Pairing a nanobody loop with a strand of a predicted amidohydrolase

Binding along a protein strand poses a double chemical problem: backbone groups need hydrogen-bond partners, while the side chains must fit the greasy and charged patches on either side. Here the target was a predicted amidohydrolase from the Terrabacteria group, possibly just one domain of it, and the binder was a 125-residue nanobody. All structures and outcomes below were computed, and none was checked by experiment.

Target sequence: MFETEFGKIGIVVCFDRHYPESIRTEALKGANLILIPTVNTKAEPSEMFEWELRVQAFQSSVAIAMCNRVGVEGEMVFSGESIVVDENGNVIKKADDTEQILYAEIDLEKSEKVRAQRLYTQLRRTEFYV

Starting binder: EVQLVESGGGVVQPGGSLRLSCAASGFTIGDFNMYWYRQAAGIERELIAAITDGGSTKYVDSVKGRFTISRDNSENTMYLQMNSLRAEDTGLYYCARRLILEISASGIRLLPYSWGQGTLVTVSS

Co-folded model of the target and the binder:
């Protein structure tokens, strides 16, 4: 968790994005934006990986940005598809499998507003969880 | 170094007009959404107008029809044309670029929020 003059930023590394607890914990700590550096290949289910980010962004009312590699290294063919989703689960920007730079504007105050209205992080029934 | 410098403020009578300028350096203004905000004494800064990197414009209801945002990419400058000015338009006017994520195959870089120092507009008879 990093505090900036513009808000709180969480980091979830690569594989940890597949564990809902990782993204959720950063959001519960107050993150407005979560950054995910990752390395995915084309052998992996890219459509599900996009939805994985979109649903978690929606459920935790947090913007998420993920970067991924492109190109070929030995037998590995990287999928690219770096992506930014907003706190409502909408895709703001998404790259294809070529080298490119995305620029995405983020409103860090928006996640606080959405979180206050949606209440998904506040009405948790933690007595029922492991 | 990223800088935004506002100018063109002044004292004007109700019903008058002013044109504000926002000169940008350290980045290309046409590559980003750009914003005008205003701040009256003792009040939080409020968004009043926006122009997207594609040239689309948006306005809050209180200025719609009276204010026009534009930019000149060859001069790296954004403008706010203010017509039919009212006393409630008095305040310090800022241009801004919001927080930008720069995302590449090798990582994510944060381009921070940028604001100018503001230019004062006073509407009084």
């Amino acid at each position: 968790m990093f505090e900036t003059e513009f808000g709180k930023i969480g980091i979830v590394v690569c594989f940890d994005r597949h564990y809902p607890e990782s993204i959720r914990t950063e959001a519960l700590k107050g993150a407005n934006l979560i950054l995910i550096p990752t390395v995915n290949t084309k052998a992996e289910p890219s459509e599900m990986f996009e939805w994985e980010l979109r649903v978690q962004a929606f459920q935790s009312s947090v913007a998420i940005a993920m970067c991924n590699r492109v190109g070929v290294e030995g037998e590995m063919v990287f999928s690219g598809e770096s992506i930014v989703v907003d706190e409502n689960g909408n895709v703001i920007k998404k790259a294809d499998d070529t080298e490119q730079i995305l620029y995405a504007e983020i409103d860090l105050e928006k996640s606080e507003k959405v979180r206050a209205q949606r209440l998904y992080t506040q009405l948790r029934r933690t007595e029922f969880y492991v | 170094e990223v800088q935004l410098v506002e100018s063109g403020g002044g004292v004007v009578q109700p019903g008058g007009s002013l044109r504000l300028s926002c000169a940008a350096s350290g980045f290309t203004i046409g590559d980003f959404n750009m914003y005008w905000y205003r701040q009256a004494a003792g009040i939080e800064r409020e968004l009043i107008a926006a122009i997207t990197d594609g040239g689309s414009t948006k306005y809050v209801d209180s200025v719609k029809g009276r204010f026009t945002i534009s930019r000149d990419n060859s001069e790296n400058t954004m403008y706010l044309q203010m017509n039919s000015l009212r006393a409630e338009d008095t305040g310090l006017y800022y241009c801004a670029r919001r927080l930008i994520l720069e995302i590449s195959a090798s990582g994510i870089r944060l381009l921070p929020y940028s604001w100018g120092q503001g230019t004062l507009v006073t509407v009084s008879s």

Numbering is sequential along each chain and follows no antibody scheme. At the start, binder CDR3 residues L99, L101 and I103 paired backbone to backbone with target I106, A104 and L102. Each trial altered the parent, meaning the best design so far.

Trial 1 was Y35→H + L99→G + Y113→D. Binder Y35 had hydrogen-bonded to target E105, L99 had touched target I106 and L108, and Y113 had rested on target F6. By the model's reckoning, this was a far weaker binder than the parent. No reliable complex emerged. Losing a polar partner and hydrophobic surface together was a plausible cause.

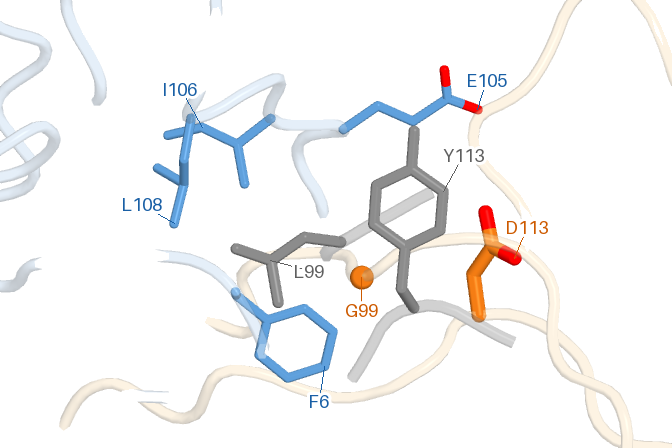
L99→G and Y113→D with target F6, E105, I106 and L108, with old side chains gray, new ones orange and target residues blue. In every panel, a dashed line is a polar contact in that particular model; the text counts only contacts that most of the models share.

Trial 2 was L99→F + S104→M + L110→F. L99 had lain against target I106 and L108, S104 had grazed target I101 and nearby residues, and L110 had brushed target I9 and L33. The variant was predicted to bind about as tightly as the parent. F99 met target F6 and L108, M104 met target I101, and F110 met target I9 and L35. Binder R98 lost its salt bridge to target D107, perhaps offsetting the extra packing.

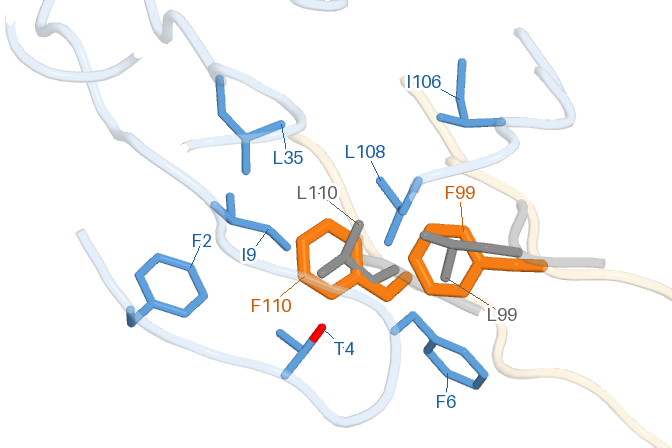
L99→F and L110→F with target F6, I9, L35, I106 and L108.

Trial 3 combined L99→F + I103→R + A105→S. Along from L99's contacts with target I106 and L108, I103 had sat against target C67 and V84, and A105 against target R69. For predicted binding, the combination was severely detrimental. The binder could not be placed with confidence. I103→R was the likeliest cause, since it brought charge to a nonpolar patch.

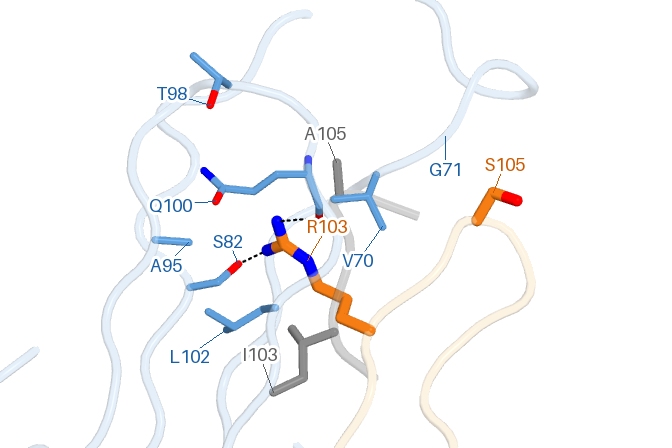
I103→R and A105→S with target V70, S82, Q100 and L102.

Trial 4 was I29→L + A105→R. Binder I29 had made no lasting contact, and A105 had touched target R69. Modelled recognition of the target was about equal to the parent's. R105 formed a salt bridge with target E99, possibly worth little once the cost of desolvating both charges was paid.

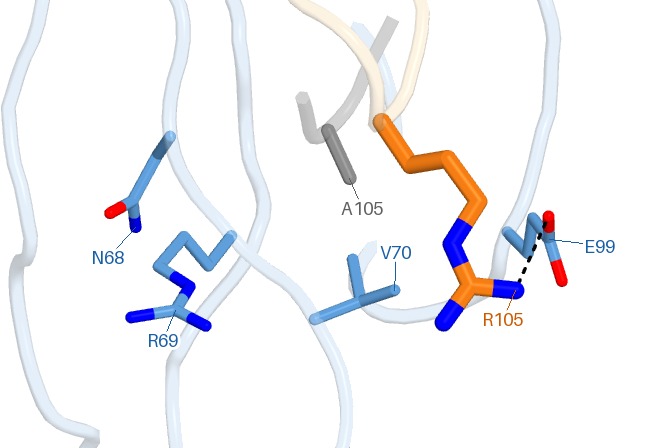
A105→R with target N68, R69, V70 and E99.

Trial 5 was Y35→G + S104→N. Y35 had both packed against and hydrogen-bonded to target E105, whereas S104 had only skimmed the target. Together the replacements made computed binding much worse, leaving no dependable pose. Removing the tyrosine side chain probably mattered more, though it was not tested alone.

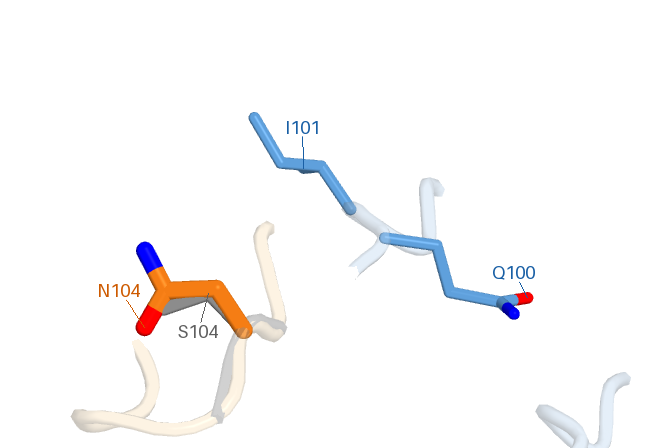
S104→N with target Q100 and I101.

Trial 6 was S104→T + A105→S. S104 had sat loosely near target Q100 and I101, and A105 had leaned on target R69. The model rated this a stronger binder, and it became the parent. T104 packed against target I101, while S105 touched target R69 and V70 and hydrogen-bonded to target E99. Binder F32 also reached target Y103. An added methyl and hydroxyl apparently suited this mixed surface, though their contributions could not be separated.

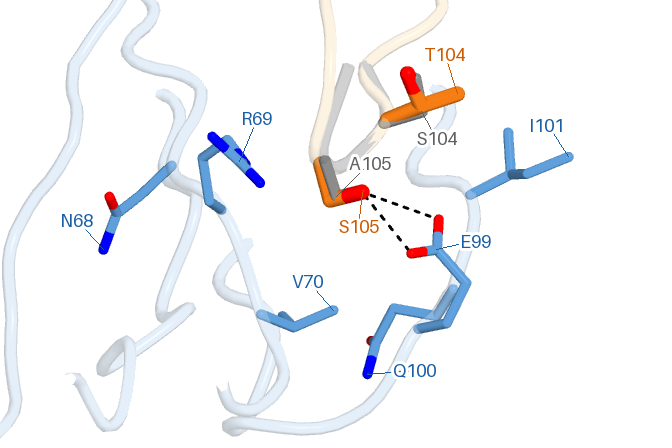
S104→T and A105→S with target R69, V70, E99 and I101.

Trial 7 was Y35→D + L110→E. Y35 had bonded to target E105, and L110 now lay on target I9. The variant was expected to bind far less tightly than the parent. No trustworthy structure resulted, but one carboxylate facing a glutamate and another facing an isoleucine would both be unfavorable.

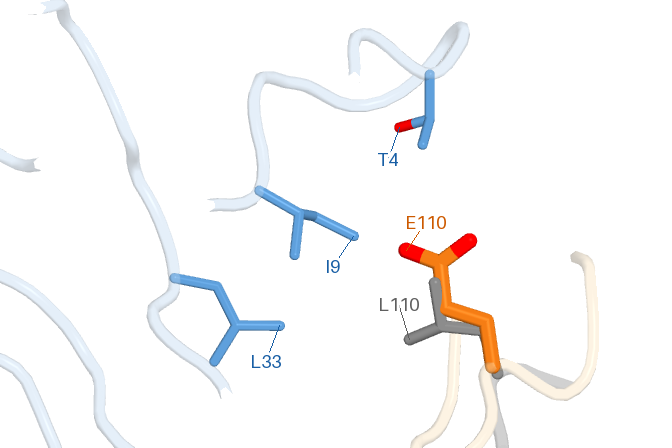
L110→E with target T4, I9 and L33.

Trial 8 combined F32→I + L101→I + L110→F. F32 had touched target Y103, L101 target L33 and I106, and L110 target I9. As far as modelled binding went, the set was detrimental. I32 nearly lost target Y103, and binder I101 kept its backbone bond but left target L33. F110 covered target I9, L33 and L35, which seemingly did not compensate.

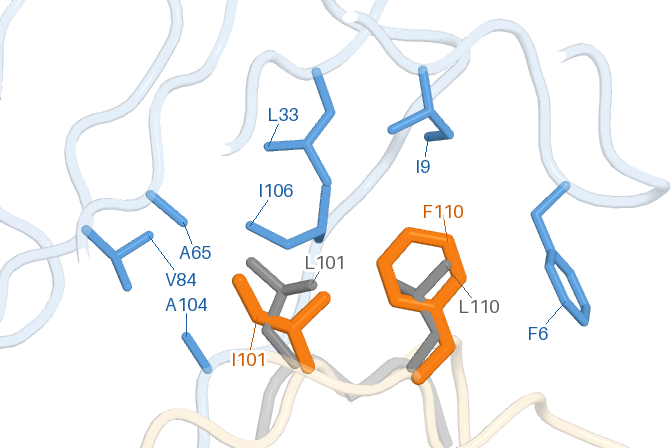
L101→I and L110→F with target I9, L33, A104 and I106.

Trial 9 was L99→K + T104→R + S105→R. L99 had packed against target L108, T104 against target I101, and S105 had bonded to target E99. Predicted recognition was poorer than in the parent. K99 bonded to the backbone of target E5, and R104 still touched target I101. R105 formed salt bridges with target E73 and E99 but lay close to target R69. That repulsion, with lost contacts on target Y103 and A104, may have outweighed the gains.

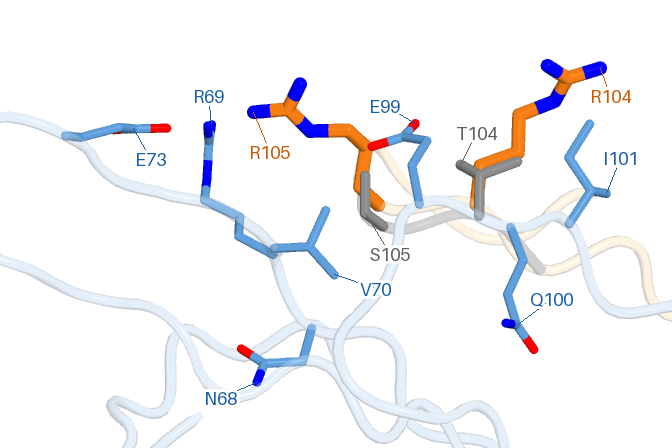
T104→R and S105→R with target R69, E73, E99 and I101.

Trial 10 was I100→T + L101→F + P112→G. I100 had spanned target Y103, A104 and E105, L101 had touched target L33 and I106, and P112 had lacked a steady partner. These replacements made the binder better in the model and were carried forward. T100 kept only target Y103, F101 additionally reached target I9, and G112 stayed unengaged. Binder D31 met target Y103, and binder D53 formed a salt bridge with target K93. Glycine may have let the binder settle differently, but no replacement was isolated.

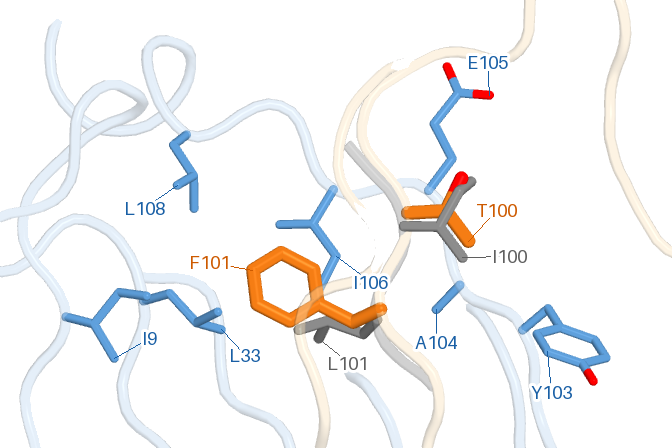
I100→T and L101→F with target I9, L33, Y103, E105 and I106.

Trial 11 combined F101→L + E102→P + S105→Q. F101 had touched target I9, L33 and I106, E102 target I101 and Y103, and S105 target R69, V70 and E99. The model judged this a far weaker binder than the parent. L101 lost target I9, P102 lost target I101, and Q105 touched target E99 without a hydrogen bond. Proline, which fits poorly within a paired strand, was the leading suspect.

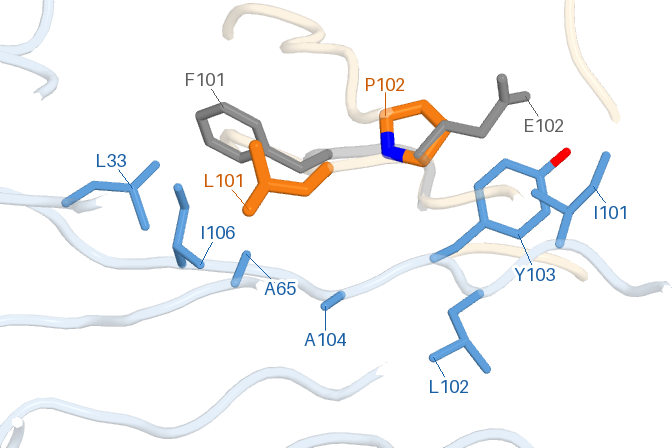
F101→L and E102→P with target L33, I101, Y103, A104 and I106.

Trial 12 was T100→V + F101→L + T104→S. T100 had contacted target Y103, F101 target I9, L33 and I106, and T104 target I101. Computed binding was about as tight as the parent's. V100 added target E105, while L101 gave up target I9 and S104 only grazed the surface. Small gains and losses presumably cancelled.

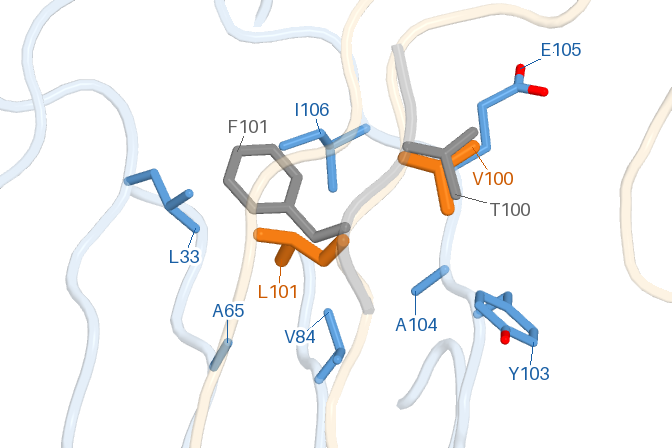
T100→V and F101→L with target L33, Y103, E105 and I106.

Trial 13 was E102→P + T104→N + S105→G. E102 had lain across target I101 and Y103, T104 on target I101, and S105 had bonded to target E99. For expected binding, the set was highly detrimental. No convincing complex formed. This again fit proline disturbing the strand, although glycine also removed a hydrogen-bonding hydroxyl.

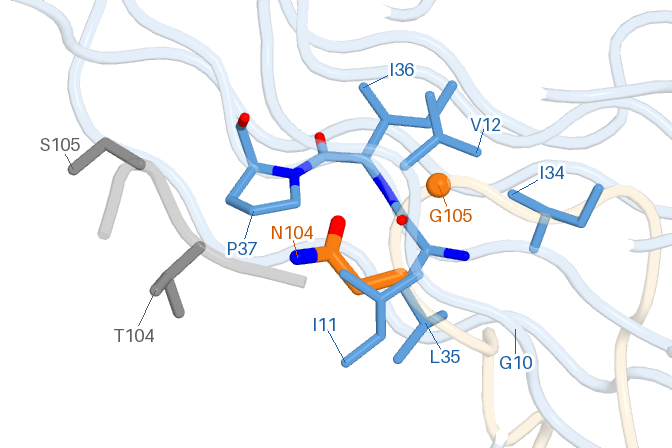
T104→N and S105→G, with the variant overlaid on the parent's pose, and target I11, V12, I34, L35 and I36.

Trial 14 combined N33→H + L110→E + Y113→D. N33 had hydrogen-bonded to target E105, and L110 and Y113 had both touched target F6. Modelled recognition fell below the parent's. H33 touched target E105 without that bond, and binder R98 lost its salt bridge to the same glutamate. E110 moved to target T4, while D113 stayed on target F6. Poorer pairing of the glutamate and added charge beside an aromatic ring could both have contributed.

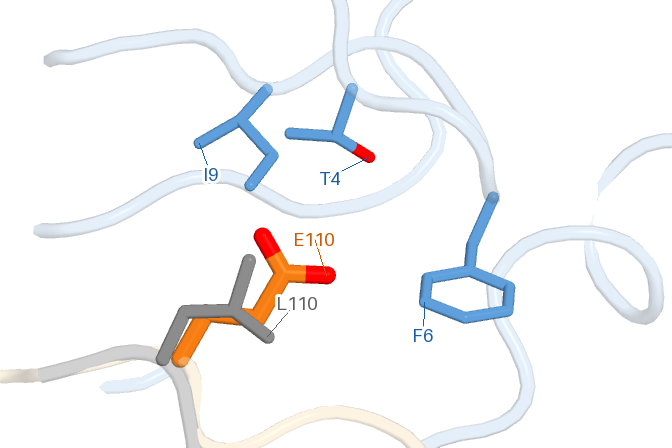
L110→E with target T4, F6 and I9.

Trial 15 was D53→Q + S105→Y. D53 had paired with target K93, and S105 had fitted against target R69, V70 and E99. The pair made predicted binding much worse. Both new side chains hardly reached the target, and binder F101, I103 and I108 lost contact with target I9, C67 and L35, respectively. Tyrosine's rigid ring may have displaced the loop, compounding the loss of the salt bridge.

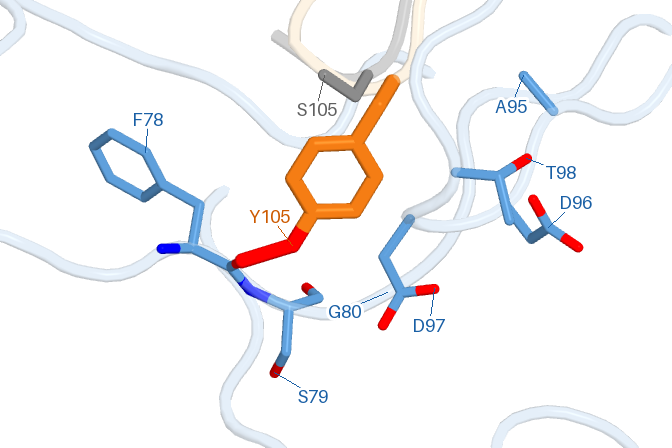
S105→Y, with the parent overlaid on the variant's pose, and target F78, S79, D96, D97 and T98.

Trial 16 was L110→V + Y113→F, at two positions that had touched target F6. By the model's estimate, this was about as good a binder as the parent. V110 made no lasting contact and F113 only brushed target F6, suggesting that close packing from these positions was dispensable.

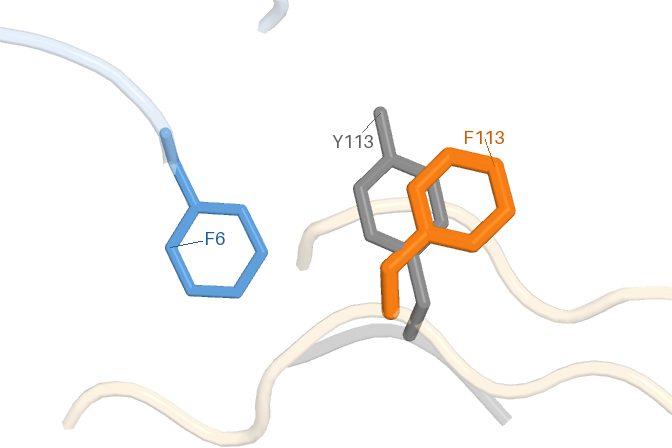
Y113→F with target F6.

Trial 17 was K58→N + F101→L. Binder K58 had made no steady contact, and F101 had touched target I9, L33 and I106. The variant was predicted to bind more tightly than the parent and was kept. N58 remained unengaged, and L101 exchanged target I9 for V84. Binder L99 regained packing on target I106, and T100 on target A104 and E105. Leucine may have let the strand seat more closely, but it gave no net gain in trial 12, and the contacts did not explain any role for N58.

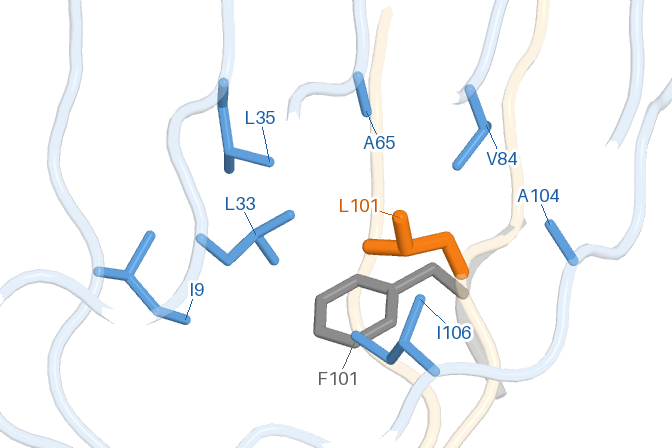
F101→L with target I9, L33, V84, A104 and I106.

The trial 17 variant ranked best overall, far above the start, with a confidently predicted interface. It carried K58→N + I100→T + S104→T + A105→S + P112→G.

Final binder: EVQLVESGGGVVQPGGSLRLSCAASGFTIGDFNMYWYRQAAGIERELIAAITDGGSTNYVDSVKGRFTISRDNSENTMYLQMNSLRAEDTGLYYCARRLTLEITSSGIRLLGYSWGQGTLVTVSS

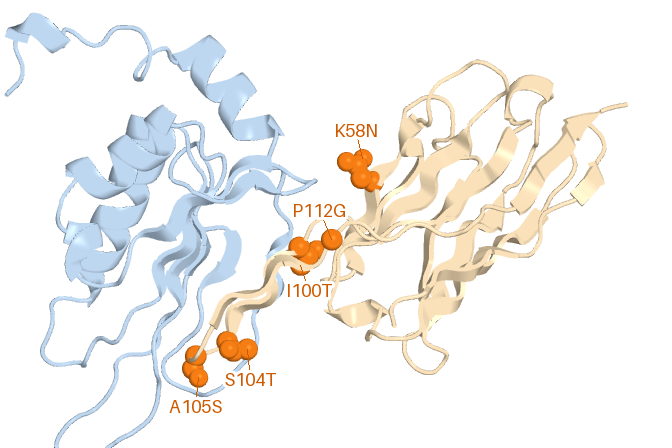
The final complex, with the target pale blue, the binder pale orange and side chains that differ from the start as orange spheres.

The predictions favored a CDR3 strand with hydrophobic side chains at binder positions 99, 101 and 103, backbone-paired to target I106, A104 and L102. Leucine or phenylalanine served at 99 and 101, while I103 and I108 covered the patch around target C67. At the loop's tip, they favored threonine at 104 against target I101 together with serine at 105 bonding to target E99. Around this core, they favored keeping binder N33, Y35 and R98 on target E105, F32 on target Y103, and D53 opposite target K93.

Binder positions 100, 110 and 113 tolerated some variety among uncharged side chains. Because replacements always came in groups, the cautions are inferences: the predictions disfavored losing Y35, proline at 102, charge at 103, tyrosine at 105, and acids at 110 or 113 facing the target's hydrophobic surface.